# Mutating a minibinder against a DUF3805 domain-containing protein

The target was a DUF3805 domain-containing protein from a Cellvibrionales bacterium, or possibly a single domain of it.

Target sequence: MSMVQTEWWCLELPDEWSAEMEDDCVTISDCDGVSEIDITVVRKEGGDVDESDLKQFAEDLIADGLQGEAVSAGMASGLLFAYDDDDGAWREWYLGCHSLLIYITYNTEAEHKGLDDAMVDDIISTLVVLEESDLDSDLDSDLESDLESDENSDDE

Starting binder: MRRERREETREERRERRREGRRLRRIIFIYRSLNLTKNNPGVKWRLFSKDEKEPYPLEISPEEIESYEEELRRYRRRR

The predicted pose of the binder on its target:
């Protein structure tokens, strides 16, 4: 069990899976490199991610007639698309949590289709979204109603 | 019967799948830039607010159209 953490999100990996941090994404692979996951995120300024945002980002899949399945994954929720092509089996998630839009792609070989799906779902289910707040503690101020920085609770 | 072409190695197949994910990622990022440009009051960022745009995606419209066409060819219905 290992932790993958970025500035905006984290998740847990089984020992047989590894992650590589790249400039604009994280690539997660099983030990054989047959099943691989990419996670790319963008943060919306000016509001939370909503369903209209998800559909805009997935517009080509929807225009091609693919049906997005409504799903939840950890703190996030959104749309899941699954399909096959000449290179294998694919799943794409467009998820939102607060202002973070999370794009996940997973692919594997055609002959491996379905074999890692439950493990991939488990991995994605551990996803935790971190707030983009350098010093904004307003969401936590309810717990910190003490009058001063006597903030024993800040250690939680 | 002798097969007419060499079987791909495991690494070649993996690289092709990796390229497919790269195409999807590029299109996703370009869409975020395009939505930011075309929708006043909405901005999408890849990086934290304290970082410069150190990674402007310098992709011409022609390159994006090429990537989208390549991806559509691979997504034909099954």
């Amino acid at each position: 069990m290992s932790m993958v953490q970025t500035e905006w999100w984290c998740l847990e990996l089984p020992d047989e899976w590894s992650a590589e941090m790249e400039d604009d994404c994280v690539t997660i692979s099983d030990c054989d490199g047959v099943s691989e996951i990419d996670i790319t995120v963008v943060r919306k300024e000016g509001g939370d991610v909503d369903e209209s945002d998800l559909k805009q980002f997935a517009e080509d899949l929807i225009a091609d007639g693919l049906q997005g399945e409504a799903v939840s994954a950890g703190m996030a929720s959104g749309l899941l698309f699954a399909y096959d092509d000449d290179d294998g089996a694919w799943r794409e998630w467009y998820l939102g949590c607060h202002s973070l839009l999370i794009y996940i792609t997973y692919n594997t070989e055609a002959e491996h289709k379905g074999l890692d799906d439950a493990m991939v779902d488990d991995i994605i289910s551990t996803l935790v979204v971190l707030e983009e707040s350098d010093l904004d503690s307003d969401l936590d101020s309810d717990l910190e109603s003490d009058l001063e920085s006597d903030e024993n609770s800040d250690d939680e | 019967m002798r097969r007419e072409r060499r079987e791909e190695t495991r690494e070649e197949r993996r690289e092709r799948r990796r390229e497919g994910r790269r195409l999807r990622r590029i299109i996703f990022i370009y869409r975020s830039l395009n939505l930011t440009k075309n929708n006043p009051g909405v901005k999408w960022r890849l990086f934290s607010k304290d970082e410069k745009e150190p990674y402007p995606l310098e992709i011409s419209p022609e390159e994006i159209e090429s990537y989208e066409e390549e991806l559509r060819r691979y997504r034909r219905r099954r």

All structures and outcomes here are computed predictions, untested by experiment.

## The binder's strand and the loop after it

Trial 1 made W44T in the binder's strand, and predicted affinity decreased. The tryptophan had rested against target V42, R43, K44, V49, D53, F57 and L101, whereas threonine only grazed R43 and K44. This partly hydrophobic patch probably needed a large ring to cover it. The starting design remained the incumbent.

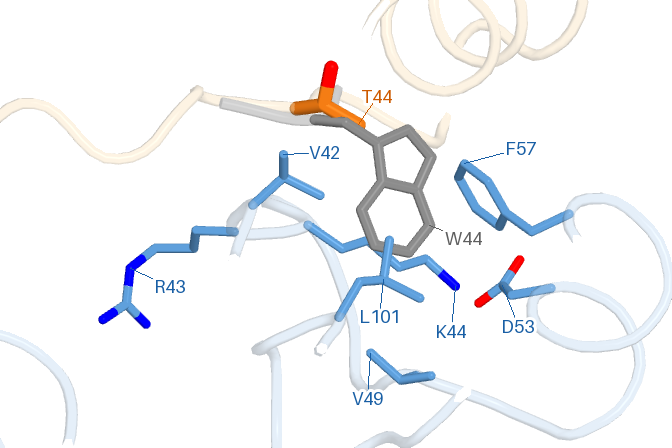
W44T, with the old side chain in gray, the new one in orange, and target V42, R43, K44, V49, D53, F57 and L101 in blue. These views use one predicted model apiece and draw its polar contacts as dashes; only those that persist from model to model count as bonds in the text.

With the loop mutation S48T, trial 2 was predicted to bind better. Serine had hydrogen-bonded to target E7 and touched W8; threonine instead brushed D23. Meanwhile, binder F47 settled against target T6 and W8 and formed a backbone hydrogen bond with V41, so the benefit may have come from repositioning this neighbor. S48T was carried forward.

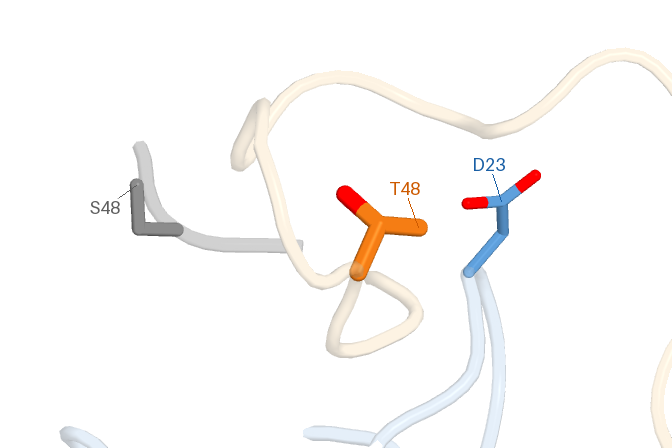
S48T near target D23, with the old binder superimposed on the new pose.

## The second helix

Trial 3 introduced E68R in the binder's second helix, and predicted affinity increased. Glutamate had made no lasting target contact, but arginine formed a salt bridge with target D60. Elsewhere, binder R10, R77 and R78 gained contacts with target E109, D86 and D84, respectively. Reversing the charge plausibly suited this acidic surface. The incumbent now carried S48T and E68R.

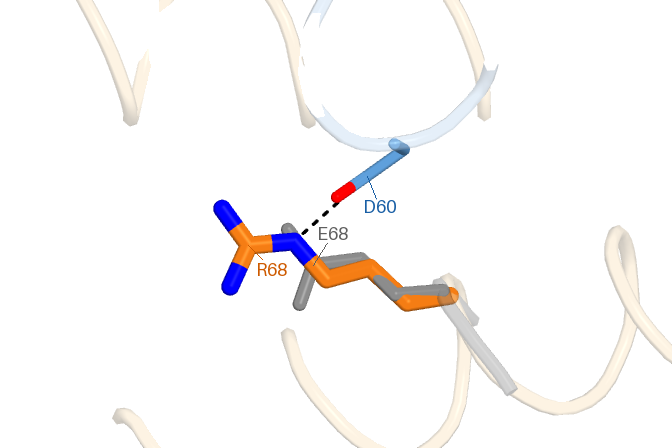
E68R beside target D60.

## The strand pairing

In trial 4, R45W lowered predicted affinity. The binder's strand kept its backbone hydrogen bond to target R43, but the salt bridge with target E45 became a hydrogen bond. Along the first helix, binder R14 gained a salt bridge to target E36 while R10 lost its own to E109. The mutation was dropped.

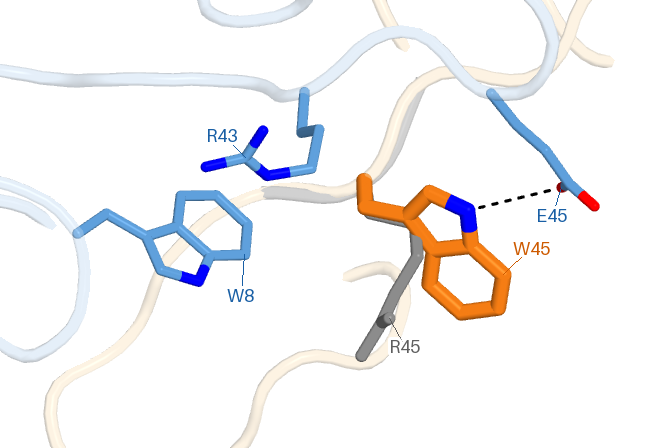
R45W with target W8, R43 and E45.

Trial 5, R45Y, was also predicted to bind worse than the incumbent. Tyrosine preserved the backbone bond and lay against target E45 without pairing charges. Binder F47 also lost its contact with target T6 and its backbone bond to V41. Together, the two aromatic variants suggested that a flexible, positive side chain fitted better here, and R45 stayed.

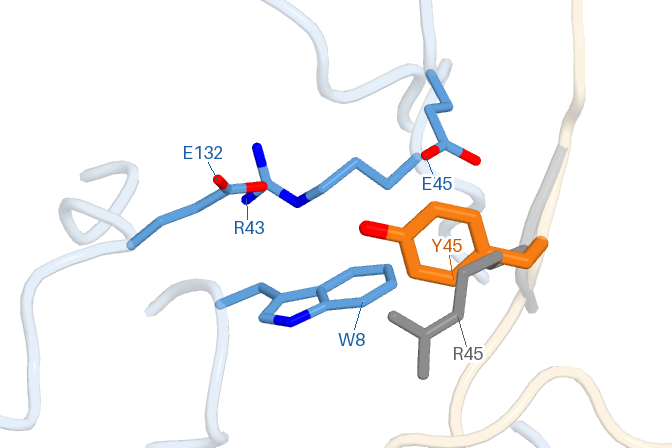
R45Y with target W8, R43, E45 and E132.

## The middle of the first helix

R24H, in trial 6, caused a large decrease in predicted affinity. Binder R24 had formed salt bridges with target D85 and E92, hydrogen-bonded to Y83, and lain against W90 and Y103. Histidine retained only the Y83 and W90 contacts. Being shorter and mostly uncharged, it probably could not reach across the aromatic residues and satisfy the acids. R24 was retained.

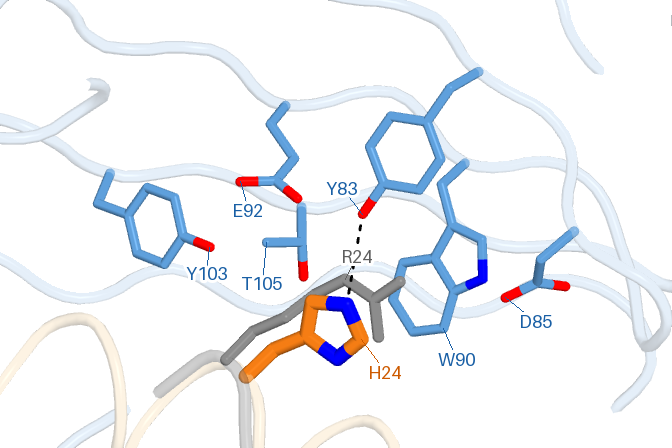
R24H among target Y83, D85, W90, E92, Y103 and T105.

## Loops and helix positions facing the target's acidic loops

Trial 7 made E51G in a binder loop and left predicted affinity about the same. Glutamate had sat near the similarly charged target E7, while glycine had no persistent contact. Any repulsion relieved was perhaps small, or offset by added flexibility. The incumbent stood.

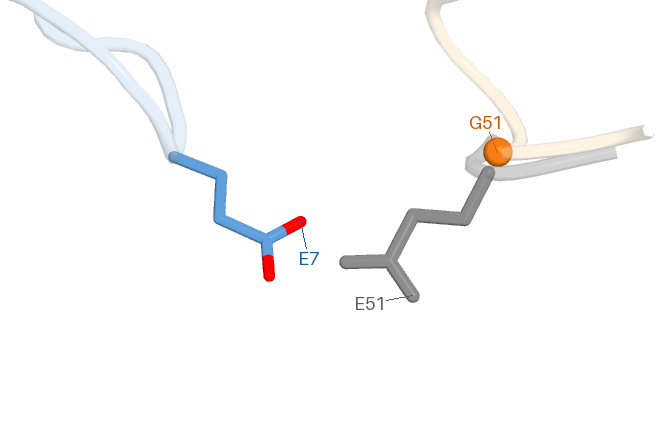
E51G near target E7.

In trial 8, K43H was predicted to bind about as well as the incumbent and was not adopted. Just before the binder's strand, both lysine and histidine touched target E45 and shared a backbone hydrogen bond with it, a bond that requires no particular side chain.

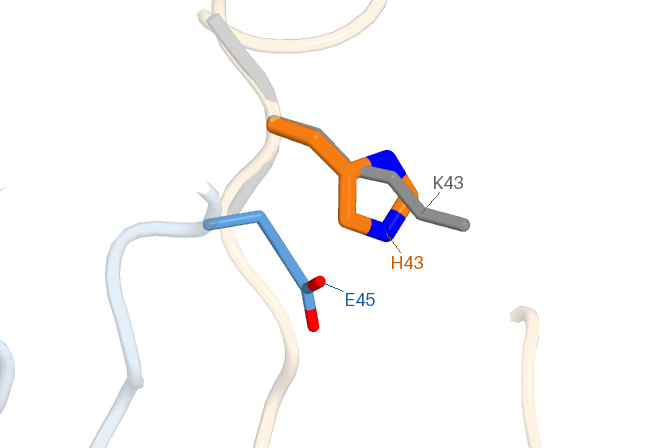
K43H beside target E45.

Trial 9 placed R16E in the first helix, with little effect on predicted affinity. A salt bridge to target D87 gave way to a close approach of like charges, and binder R45 lost its salt bridge to target E45. The contacts did not explain this tolerance, which also cautioned against attributing the R45 results to that bridge alone. R16 stayed.

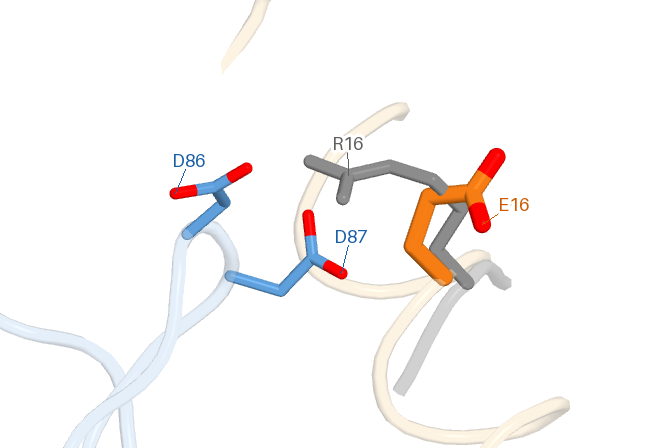
R16E with target D86 and D87.

Predicted affinity held steady with K43F in trial 10. Like lysine and histidine, phenylalanine touched target E45 and maintained the backbone bond, suggesting that this binder loop position contributed mainly through its main chain. The incumbent kept lysine.

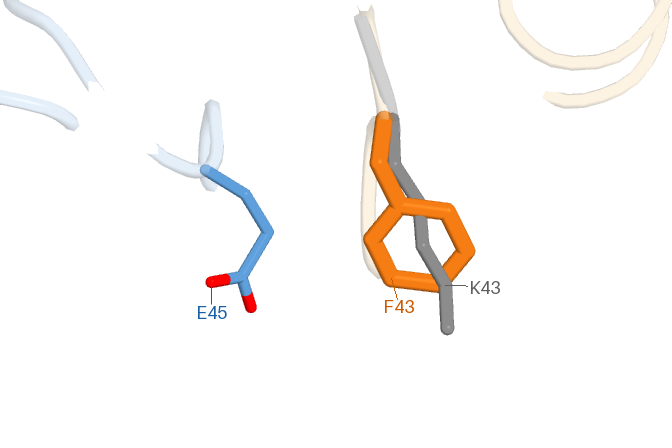
K43F beside target E45.

## The binder's C-terminus

Trial 11, R77Y at the end of the second helix, made no appreciable difference to predicted affinity. Arginine had formed a salt bridge with target D86, which tyrosine scarcely reached. That bridge appeared dispensable, though the mutation was not kept.

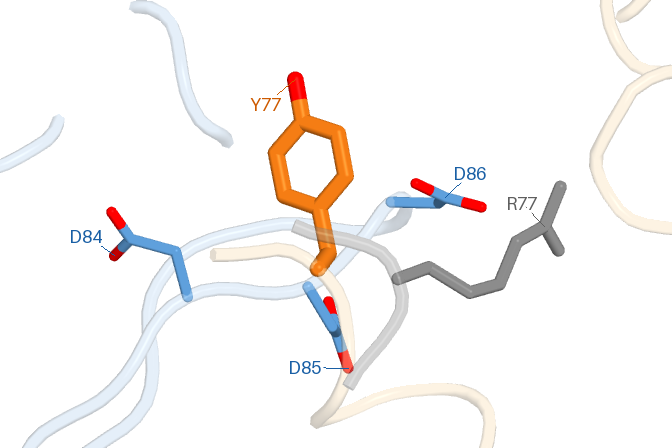
R77Y with target D84, D85 and D86.

Trial 12 changed the binder's terminal residue through R78L, and predicted binding was comparable to the incumbent's. Arginine had touched target D84, while leucine met L66 instead. The hydrophobic contact brought no evident advantage, perhaps because chain ends tend to be mobile, and R78 remained.

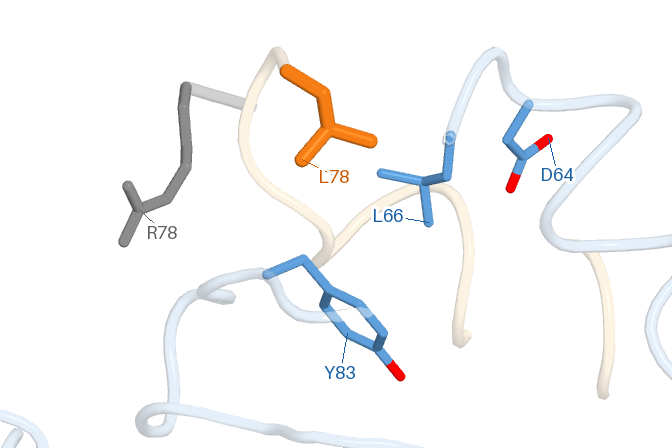
R78L with target D64, L66 and Y83, the old binder superimposed on the new pose.

## The early turns of the first helix

With R10A in trial 13, predicted affinity was essentially unchanged. Alanine gave up the salt bridge to target E109 and found no other partner. Charge pairs on a protein surface often add little because water competes for them, which may have applied here. The incumbent was retained.

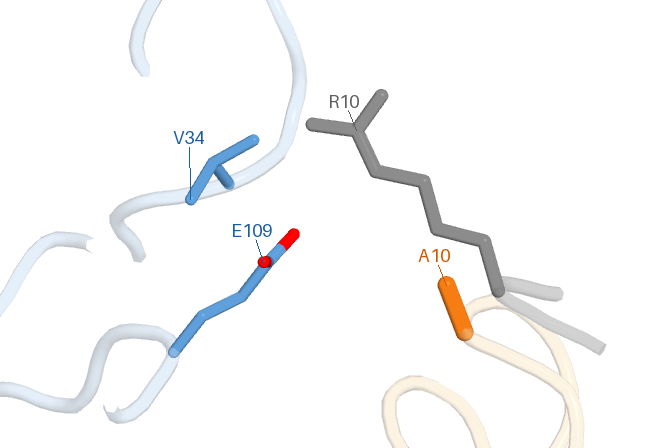
R10A with target V34 and E109.

R17Q, in trial 14, was predicted to bind much like the incumbent. Arginine had lain along target D87, N107 and E109; glutamine touched D87 and hydrogen-bonded to its backbone. Binder R13 and R14 gained salt bridges to target E111 and E109, respectively, possibly compensating. The mutation was set aside.

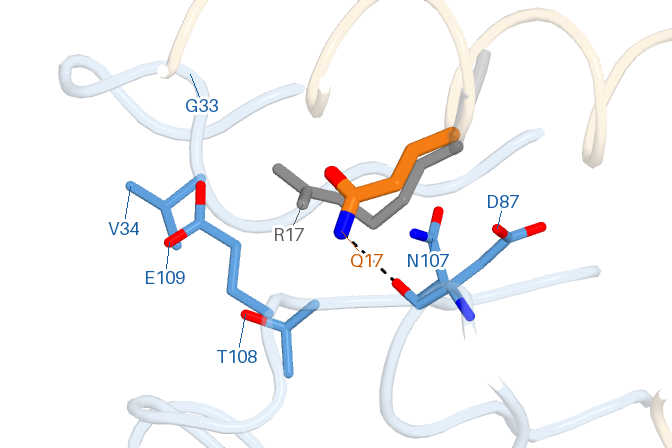
R17Q with target residues including D87, N107, T108 and E109.

Trial 15 preserved the charge with R17K, and predicted affinity again stayed level. Lysine kept contact with target D87 and E109, lost N107, and hydrogen-bonded to the backbones of D87 and T108. Long polar side chains seemed interchangeable here, charged or not, and R17 stayed.

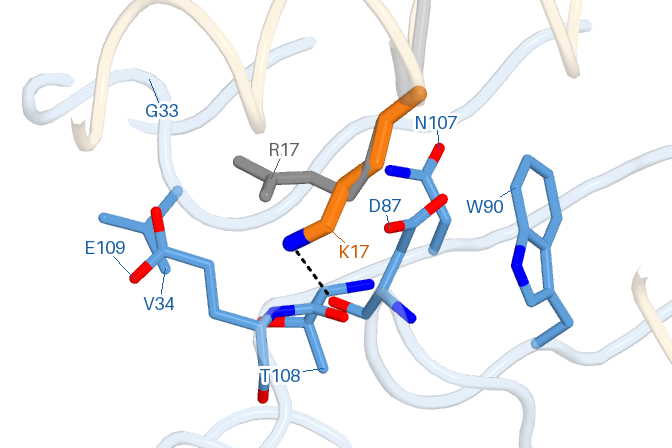
R17K with target residues including D87, W90, N107, T108 and E109.

In trial 16, R13Q left predicted affinity about where it was. Binder R13 had paired with target E109 in the starting design but had no stable partner in the incumbent, and glutamine found none either. There was apparently little to lose, and the mutation was not carried forward.

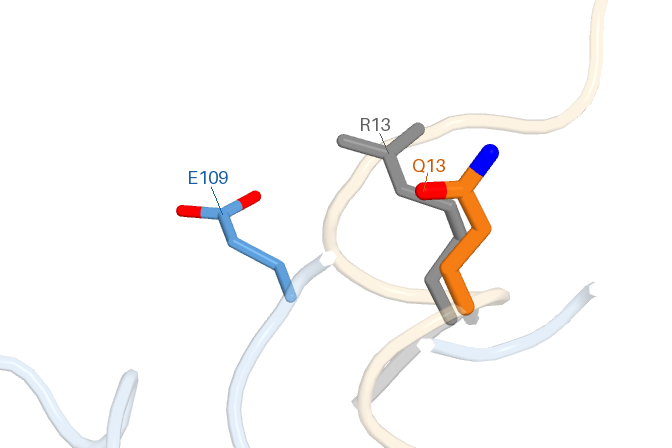
R13Q near target E109.

## The whole interface

The best design was the incumbent from trial 3, carrying S48T and E68R. It was predicted to bind better than the start, and its interface was modelled with confidence.

Final binder: MRRERREETREERRERRREGRRLRRIIFIYRSLNLTKNNPGVKWRLFTKDEKEPYPLEISPEEIESYREELRRYRRRR

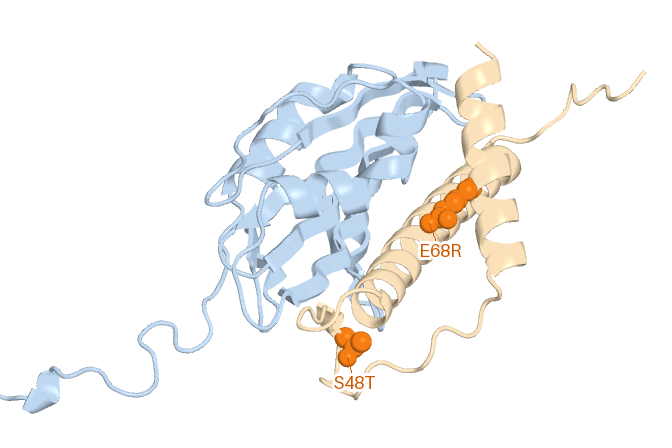
The final complex, with the target in pale blue, the binder in pale orange, and the S48T and E68R side chains as orange spheres.

The predictions favored a binder that covers the target's hydrophobic strand residues and meets particular acids with arginine. The clearest anchors were a large aromatic at binder position 44, against target V42, F57 and L101, and arginine at 24, reaching target D85 and E92. Arginine was also preferred at 45 and 68, as was threonine at 48, possibly through the seating of binder F47. Binder F28 shared the hydrophobic patch, and R21, R25 and R31 formed salt bridges, but none of these was mutated, so their importance was only inferred.

Binder positions 10, 13, 16, 17, 43, 51, 77 and 78 tolerated the mutations tried, so placement of positive charge seemed to matter more than its total. The predictions argued against a small residue at 44, aromatics at 45 and, most strongly, replacing the long, charged R24 with histidine.